# Nanobody substitutions against a DUF3820 family protein

The target is a DUF3820 family protein from a Desulfobacteraceae bacterium.

Target sequence: MGGGDPMKMPYGKFKGQDIDKLPSGYLKWVAENFDESRGQGKAICKEADEEYQFREKTGTHFYEEMP

Starting nanobody, numbered sequentially along the chain: EVQLVESGGGLVQAGDSLRLSCTASGRSVSDQLFAWFRQAPGKEREFVSVIQWFMGFTDYADSVRGRFSISADSAKNTVYLQMNSLKPEDTAVYYCAVARKVSLDDVYEEEDFDHWGQGTQVTVSS

Structure prediction before any mutation:
């Protein structure tokens, strides 16, 4: 979204990576499955959803390659 | 209908290993948060380990860290708990549990989980 430093994932396989650099499938999964009512989850879920929606509007989705 | 079925418990000697399994139906091992809790006689149910497969996230209670390992097979919709270097203090009924939403607060309480298995007994003799 706008200026300022993007939030980083605090856990999991993308720990330490900026949320706006994650694959779109992971962003969607986070937006759908993280608990928005507790802890960092609200902010993370919001940022993941905002980035996913931005990519919807701009056609810029990318996805993790399958092994 | 949500169903969690634990297996693999038994009677073993201190120092032995056991592997517990939890097969789920009605919930997704790949998408949802799964945990193991245990309850020793006369004690409250306590957190043991947690996994979120899609995130590649695992965590453990301090009392089992380094000895227990949680894993999952998403194709079989099954979560495992490998328990090594077992001690008499590990004697308990072990329960599998699932939560619909993922929370990563470092503290996992019984009320965070909405479905539970029947439990499997692990007894470690000295």
């Amino acid at each position: 979204m706008g200026g300022g430093d993007p939030m980083k994932m605090p856990y999991g396989k993308f720990k330490g990576q900026d949320i706006d650099k994650l694959p779109s499938g992971y962003l969607k999964w986070v937006a759908e499955n993280f608990d928005e009512s507790r802890g960092q989850g609200k902010a993370i879920c919001k940022e993941a959803d905002e980035e996913y929606q931005f990519r919807e509007k701009t056609g810029t989705h990318f996805y993790e390659e399958m092994p | 209908e949500v169903q969690l079925v634990e297996s693999g418990g038994g009677l073993v000697q201190a120092g032995d290993s056991l592997r517990l399994s939890c097969t789920a139906s009605g919930r997704s091992v790949s998408d949802q948060l799964f945990a193991w809790f245990r309850q020793a006689p006369g004690k409250e149910r306590e957190f043991v380990s947690v996994i979120q497969w899609f995130m590649g996230f695992t965590d453990y209670a301090d009392s089992v860290r380094g000895r227990f390992s949680i894993s999952a097979d998403s194709a079989k919709n099954t979560v495992y708990l490998q328990m090594n270097s077992l001690k008499p203090e590990d004697t308990a009924v072990y329960y599998c549990a699932v939560a619909r939403k993922v929370s990563l607060d470092d503290v996992y309480e019984e009320e965070d989980f909405d479905h539970w298995g029947q439990g499997t007994q692990v007894t470690v003799s000295s």

All structures here are computed, and the effect of each substitution is inferred from the predicted interface rather than measured.

## S103N

S103N, in the binder's CDR3, is expected to enhance affinity. Ser103 only grazes Asp35 and Arg38 in a target loop, whereas the longer Asn103 rests against Arg38. The extra reach probably turns a marginal contact into a useful one. This variant becomes the baseline.

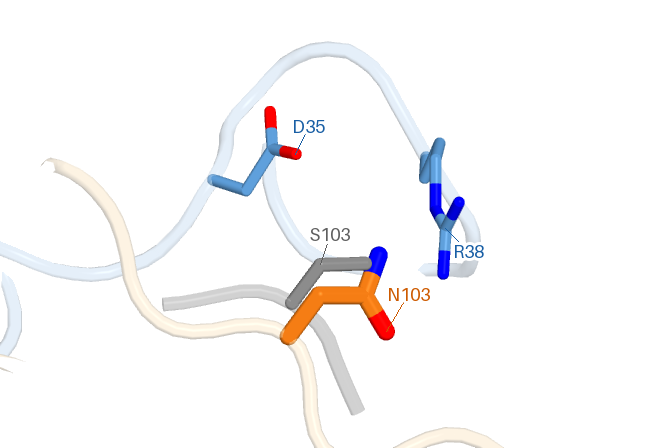
S103N beside target Asp35 and Arg38, with the old side chain in gray, the new one in orange and target residues in blue. These views use one predicted model apiece and draw its polar contacts as dashes; the description keeps to bonds found in a majority of the models.

## L104I + V107K

With L104I + V107K, both in CDR3, predicted binding is essentially unchanged. Leu104 lies against target Tyr11 and hydrogen-bonds to it through the binder's backbone. Ile104 loses that bond but touches both Tyr11 and Phe34 of the target, and binder Asp105 gains a hydrogen bond to the backbone of target Gln40. Neither valine nor lysine at 107 engages the target consistently. The gains and the loss may simply cancel, and neither substitution is kept.

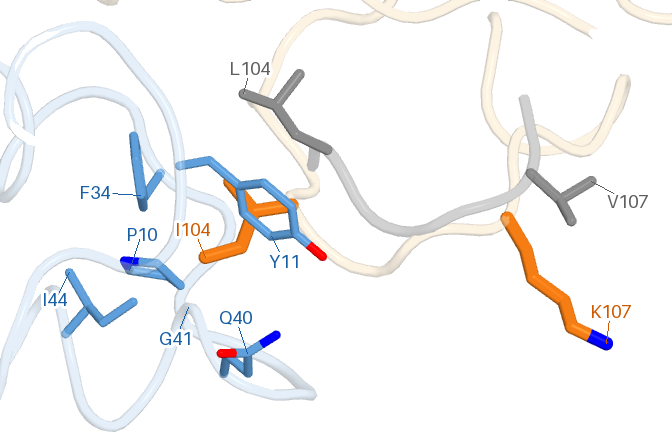
L104I + V107K, with target residues including Tyr11, Phe34 and Gln40.

## N103G + L104R

The calculation strongly disfavors N103G + L104R. In the baseline, Asn103 meets target Arg38 and Leu104 meets target Tyr11, but the variant cannot be placed reliably, so its contacts are unknown. Glycine removes a side chain and loosens the loop, while arginine brings a charge to a spot beside an aromatic ring that a hydrocarbon had filled. Either could be responsible, and the baseline stands.

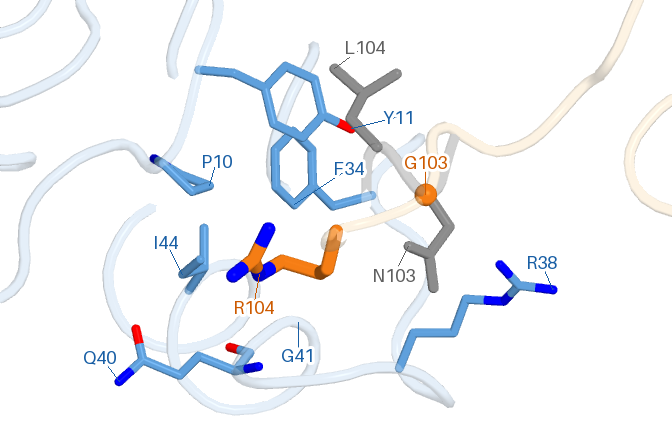
N103G + L104R, with target residues including Tyr11, Phe34 and Arg38.

## N103F + L104I

N103F + L104I is predicted to stabilize the complex. Phe103 takes over the contact with target Arg38, and an aromatic face is a good partner for an arginine side chain. Ile104 stays against target Tyr11, again without the backbone hydrogen bond.

The rest of the interface adjusts. In CDR2, Phe54 gains a backbone hydrogen bond to target Lys13, and Met55 trades target Gly12 for Tyr26. Binder Val102 now also leans on target Asn33. Since L104I made little difference in its earlier pairing, the phenylalanine is a tempting explanation, but no variant isolates it. Both substitutions enter the baseline.

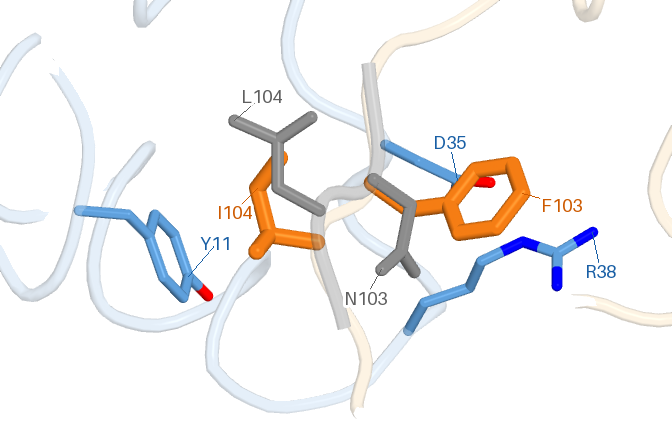
N103F + L104I with target Tyr11, Asp35 and Arg38.

## A99R + R100D

Predicted binding is improved by A99R + R100D, which shifts an arginine one place along CDR3. Neither Ala99 nor Arg100 has a persistent partner on the target. Arg99 reaches target Asp35 and forms a salt bridge, although this brings it near the positive charge of target Arg38. Asp100 stays out of the interface.

The recently gained contacts of binder Met55 with target Tyr26 and of binder Val102 with target Asn33 disappear. The salt bridge plausibly outweighs these costs, though an indirect contribution from Asp100 cannot be excluded. The pair is carried forward.

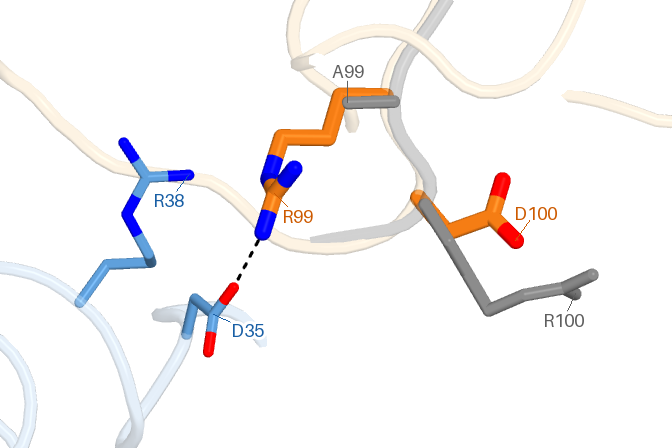
A99R + R100D near target Asp35 and Arg38.

## F57E + D112K

F57E + D112K is expected to reduce affinity sharply. Phe57, in CDR2, has no lasting target contact in this baseline, whereas Asp112, in CDR3, forms a salt bridge with target Arg38. The variant yields no trustworthy complex to inspect. Lysine at 112 would replace an attraction with a repulsion, which makes it the likelier culprit, but the effect of Glu57 cannot be separated out. Both are discarded.

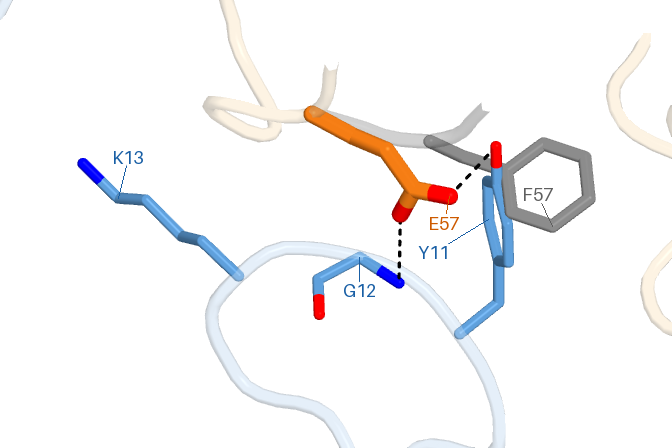
The F57E substitution, with target Tyr11, Gly12 and Lys13.

## V102A

Trimming CDR3 with V102A is predicted to destabilize the complex. Val102 makes backbone-to-backbone hydrogen bonds with target Asn33 and Asp35, and its side chain sits against target Phe34. Ala102 preserves the hydrogen bonds but no longer reaches the ring. This points to the hydrophobic contact as a contribution in its own right, beyond the backbone pairing. Valine stays.

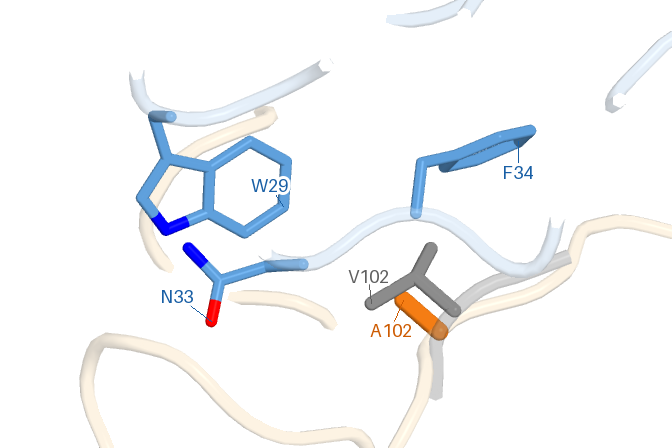
V102A with target Trp29, Asn33 and Phe34.

## G56E

G56E, in CDR2, is favored by the calculation. Gly56 offers the target no regular contact, while Glu56 lies along target Lys13 and forms a salt bridge with it. Binder Met55 already pairs with the backbone of that lysine, so the glutamate appears to add charge complementarity at a point that is already anchored. Glu56 joins the baseline.

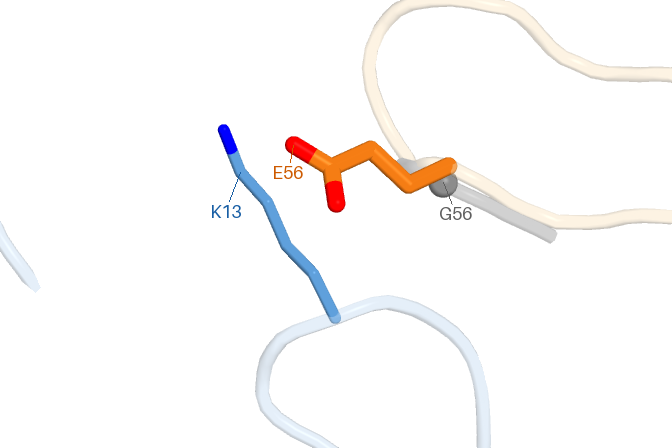
G56E next to target Lys13.

## D31N + Q52Y

For D31N + Q52Y, predicted binding is greatly reduced. Both binder residues address Trp29 on a target helix: Asp31, in CDR1, hydrogen-bonds to it, and Gln52, in CDR2, rests against it. No dependable binding mode emerges for the variant. Asparagine may be a weaker hydrogen-bond acceptor here than aspartate, and tyrosine may be too bulky for the space beside the indole, but the blame cannot be divided. The baseline is retained.

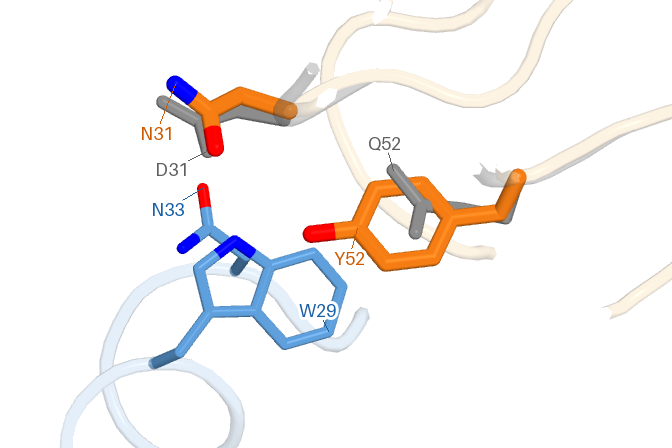
D31N + Q52Y laid onto the baseline's pose, with target Trp29 and Asn33.

## S28T

S28T leaves predicted binding about where it was. This CDR1 position makes no sustained contact with the target as either serine or threonine, so the added methyl group seems to have nothing to act on. The substitution is not adopted.

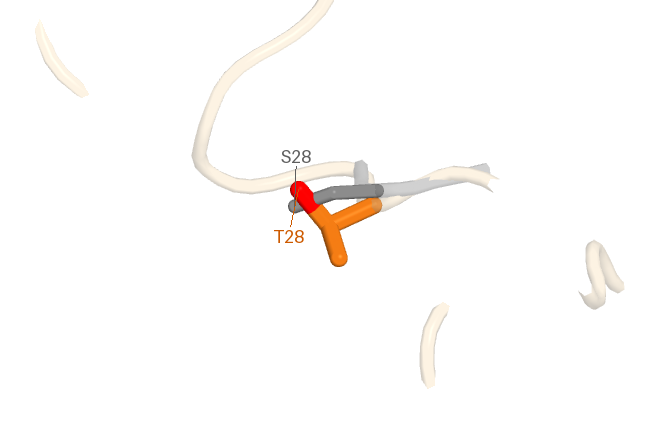
S28T, with no target residue close enough to be drawn.

## D112P

D112P is expected to reduce affinity. The salt bridge from Asp112 to target Arg38 is lost, and Pro112 merely brushes that residue. Binder Asp106 picks up a salt bridge to Arg38 instead, and binder Phe103 gains contact with target Gly39, but these apparently do not compensate. Proline may also constrain the CDR3 backbone unfavorably. Together with the variant containing D112K, this suggests that an acid suits position 112, and Asp112 remains.

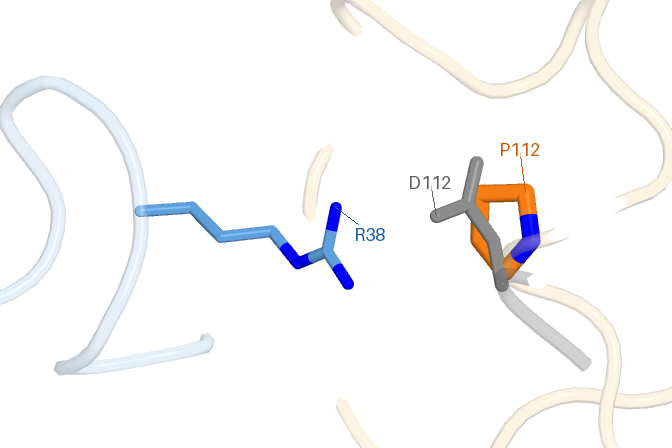
D112P beside target Arg38.

## K101N + F103D

K101N + F103D is predicted to destabilize the complex substantially. Lys101 hydrogen-bonds to the backbone of target Glu32 and lies across target Asn33 and Asp35. The shorter Asn101 contacts only Asp35, bonding to its backbone. Asp103 does not pair with target Arg38, as its charge might suggest. It gives up the contact that Phe103 had there, hydrogen-bonds to target Tyr11 and the backbone of Gly41, and touches Gly41 and Phe34.

Elsewhere, binder Val102 gains contact with target Trp29 and Asn33, and binder Ile104 forms a backbone hydrogen bond to target Tyr11. However, binder Met55 loses a contact with target Gly12 that it had regained, and binder Arg99 moves away from target Arg38 and loses its bridge to Asp35. The new hydrogen bonds seem a poor exchange for the original arrangement, though neither substitution can be singled out. The baseline holds.

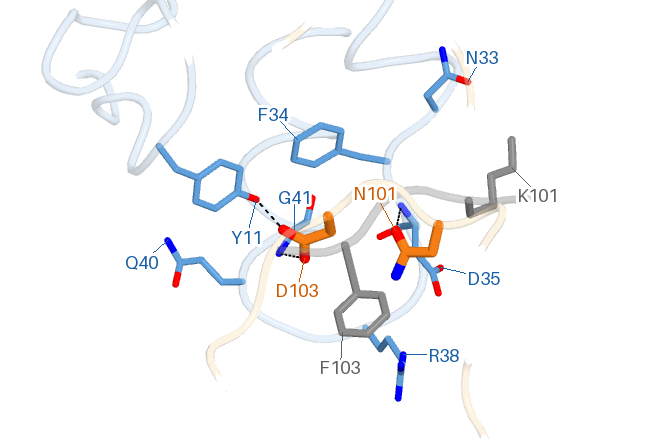
K101N + F103D, with target residues including Tyr11, Asn33, Asp35, Arg38 and Gly41.

## K101R

The calculation is largely indifferent to K101R. Arg101 reproduces the lysine's contacts with target Glu32, Asn33 and Asp35 and adds a hydrogen bond to the backbone of target Phe34. That extra bond brings no evident benefit, and either long, basic side chain appears to serve. Lys101 is kept.

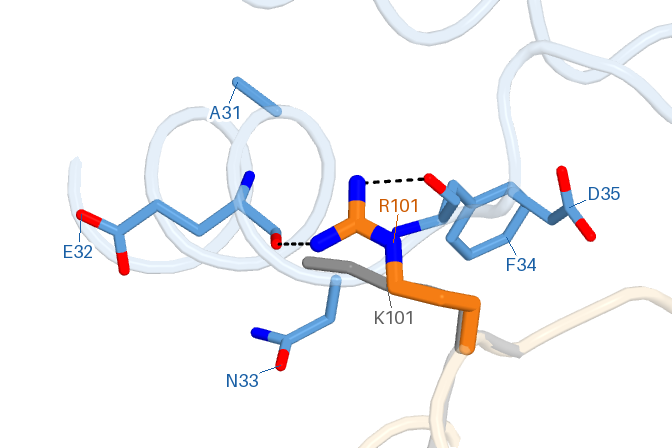
K101R alongside the target segment from Ala31 to Asp35.

## F57Y

Predicted binding is effectively unchanged by F57Y. In the current baseline Phe57 just skims target Gly12, and Tyr57 has no consistent contact at all. The added hydroxyl finds no partner at this edge of the interface, and the variant is set aside.

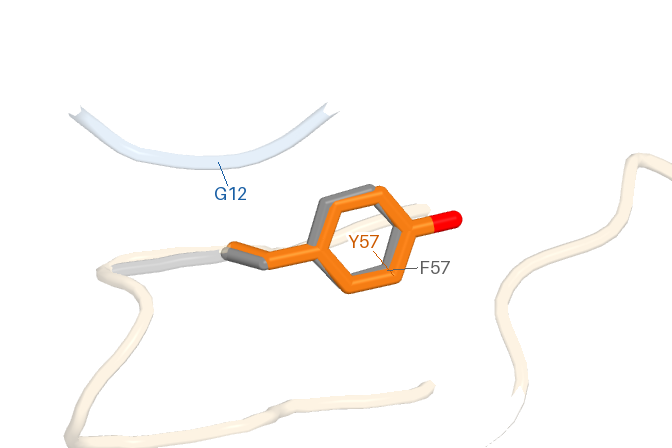
F57Y near target Gly12.

## F57N

F57N is also expected to have little effect on affinity. Asn57 comes closer to target Gly12 than the phenylalanine does, resting against it and hydrogen-bonding to its backbone. The contacts do not explain why this brings no gain, although a peripheral hydrogen bond may do little more than replace one with water. Phe57 stays.

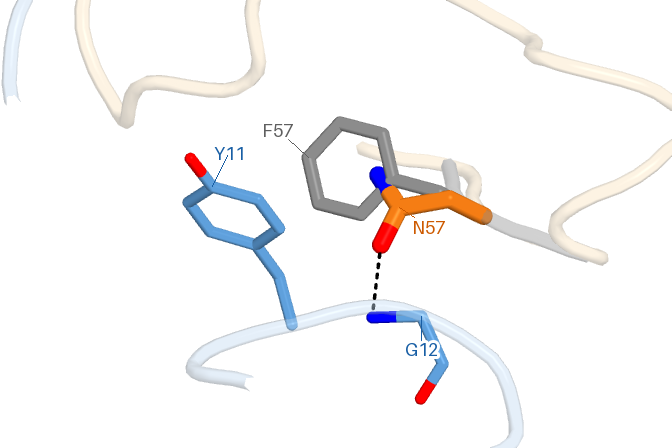
F57N with target Tyr11 and Gly12.

## R99D

The charge reversal R99D is disfavored by the calculation. Arg99 bridges to target Asp35 while sitting near target Arg38. Asp99 does the opposite, bridging to Arg38 while sitting near the negative charge of Asp35, and binder Val102 gains contact with target Trp29.

The two arrangements look equivalent, but target Arg38 already has an acidic partner in binder Asp112, so another may be worth less than a partner for Asp35. The result supports a role for Arg99 in the earlier gain from A99R + R100D, and the arginine is retained.

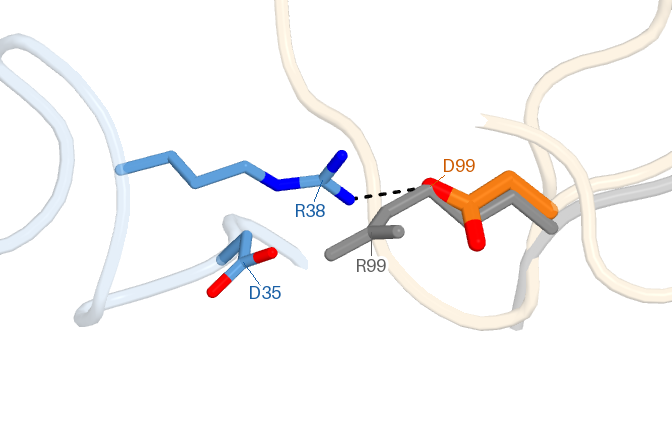
R99D with target Asp35 and Arg38.

## The resulting design

The best design is the baseline reached with G56E, which carries G56E + A99R + R100D + S103F + L104I relative to the start. Its predicted binding is greatly improved over the starting nanobody, and its interface is modelled with confidence.

Final sequence: EVQLVESGGGLVQAGDSLRLSCTASGRSVSDQLFAWFRQAPGKEREFVSVIQWFMEFTDYADSVRGRFSISADSAKNTVYLQMNSLKPEDTAVYYCAVRDKVFIDDVYEEEDFDHWGQGTQVTVSS

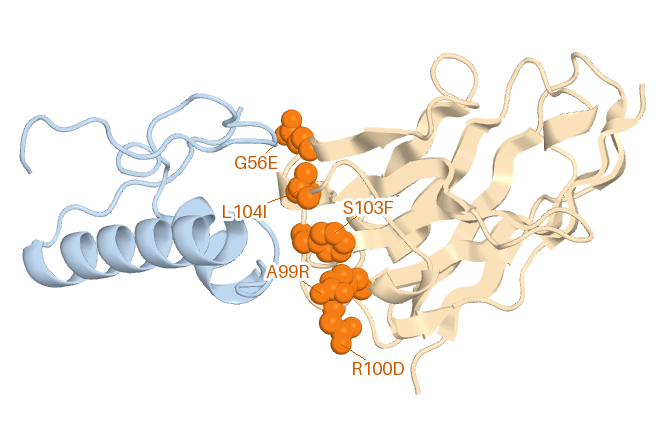
The whole final complex, with the target in pale blue, the binder in pale orange and the side chains that differ from the start as orange spheres.

## What this target wants from a binder

The predictions favor hydrophobic side chains against the target's aromatic residues. Binder Phe54 and Met55 together cover target Tyr11, Tyr26, Trp29 and Phe34, although neither was varied. Position 102 does better with valine than alanine against target Phe34, while its backbone pairs with target Asn33 and Asp35. Leucine or isoleucine at 104 fits against target Tyr11. Binder Asp31 and Gln52 flank target Trp29 and are best left in place, since changing them together is strongly disfavored.

Around this core, the calculation favors matched charges: glutamate at 56 for target Lys13, arginine at 99 for target Asp35, and aspartate at 112 for target Arg38. Position 101 accepts lysine or arginine reaching the backbone of target Glu32. Position 103 does best with a side chain that lies against target Arg38, phenylalanine in the best design. Positions 28 and 57 offer no predicted gain from the single substitutions tried.

The predictions argue against an acid at 99, alanine at 102 and loss of the acid at 112. They also warn against glycine at 103 with arginine at 104, and asparagine at 101 with aspartate at 103, though these were seen only as pairs. An added hydrogen bond does not by itself improve predicted binding here, and is a poor reason to give up an existing salt bridge or hydrophobic contact.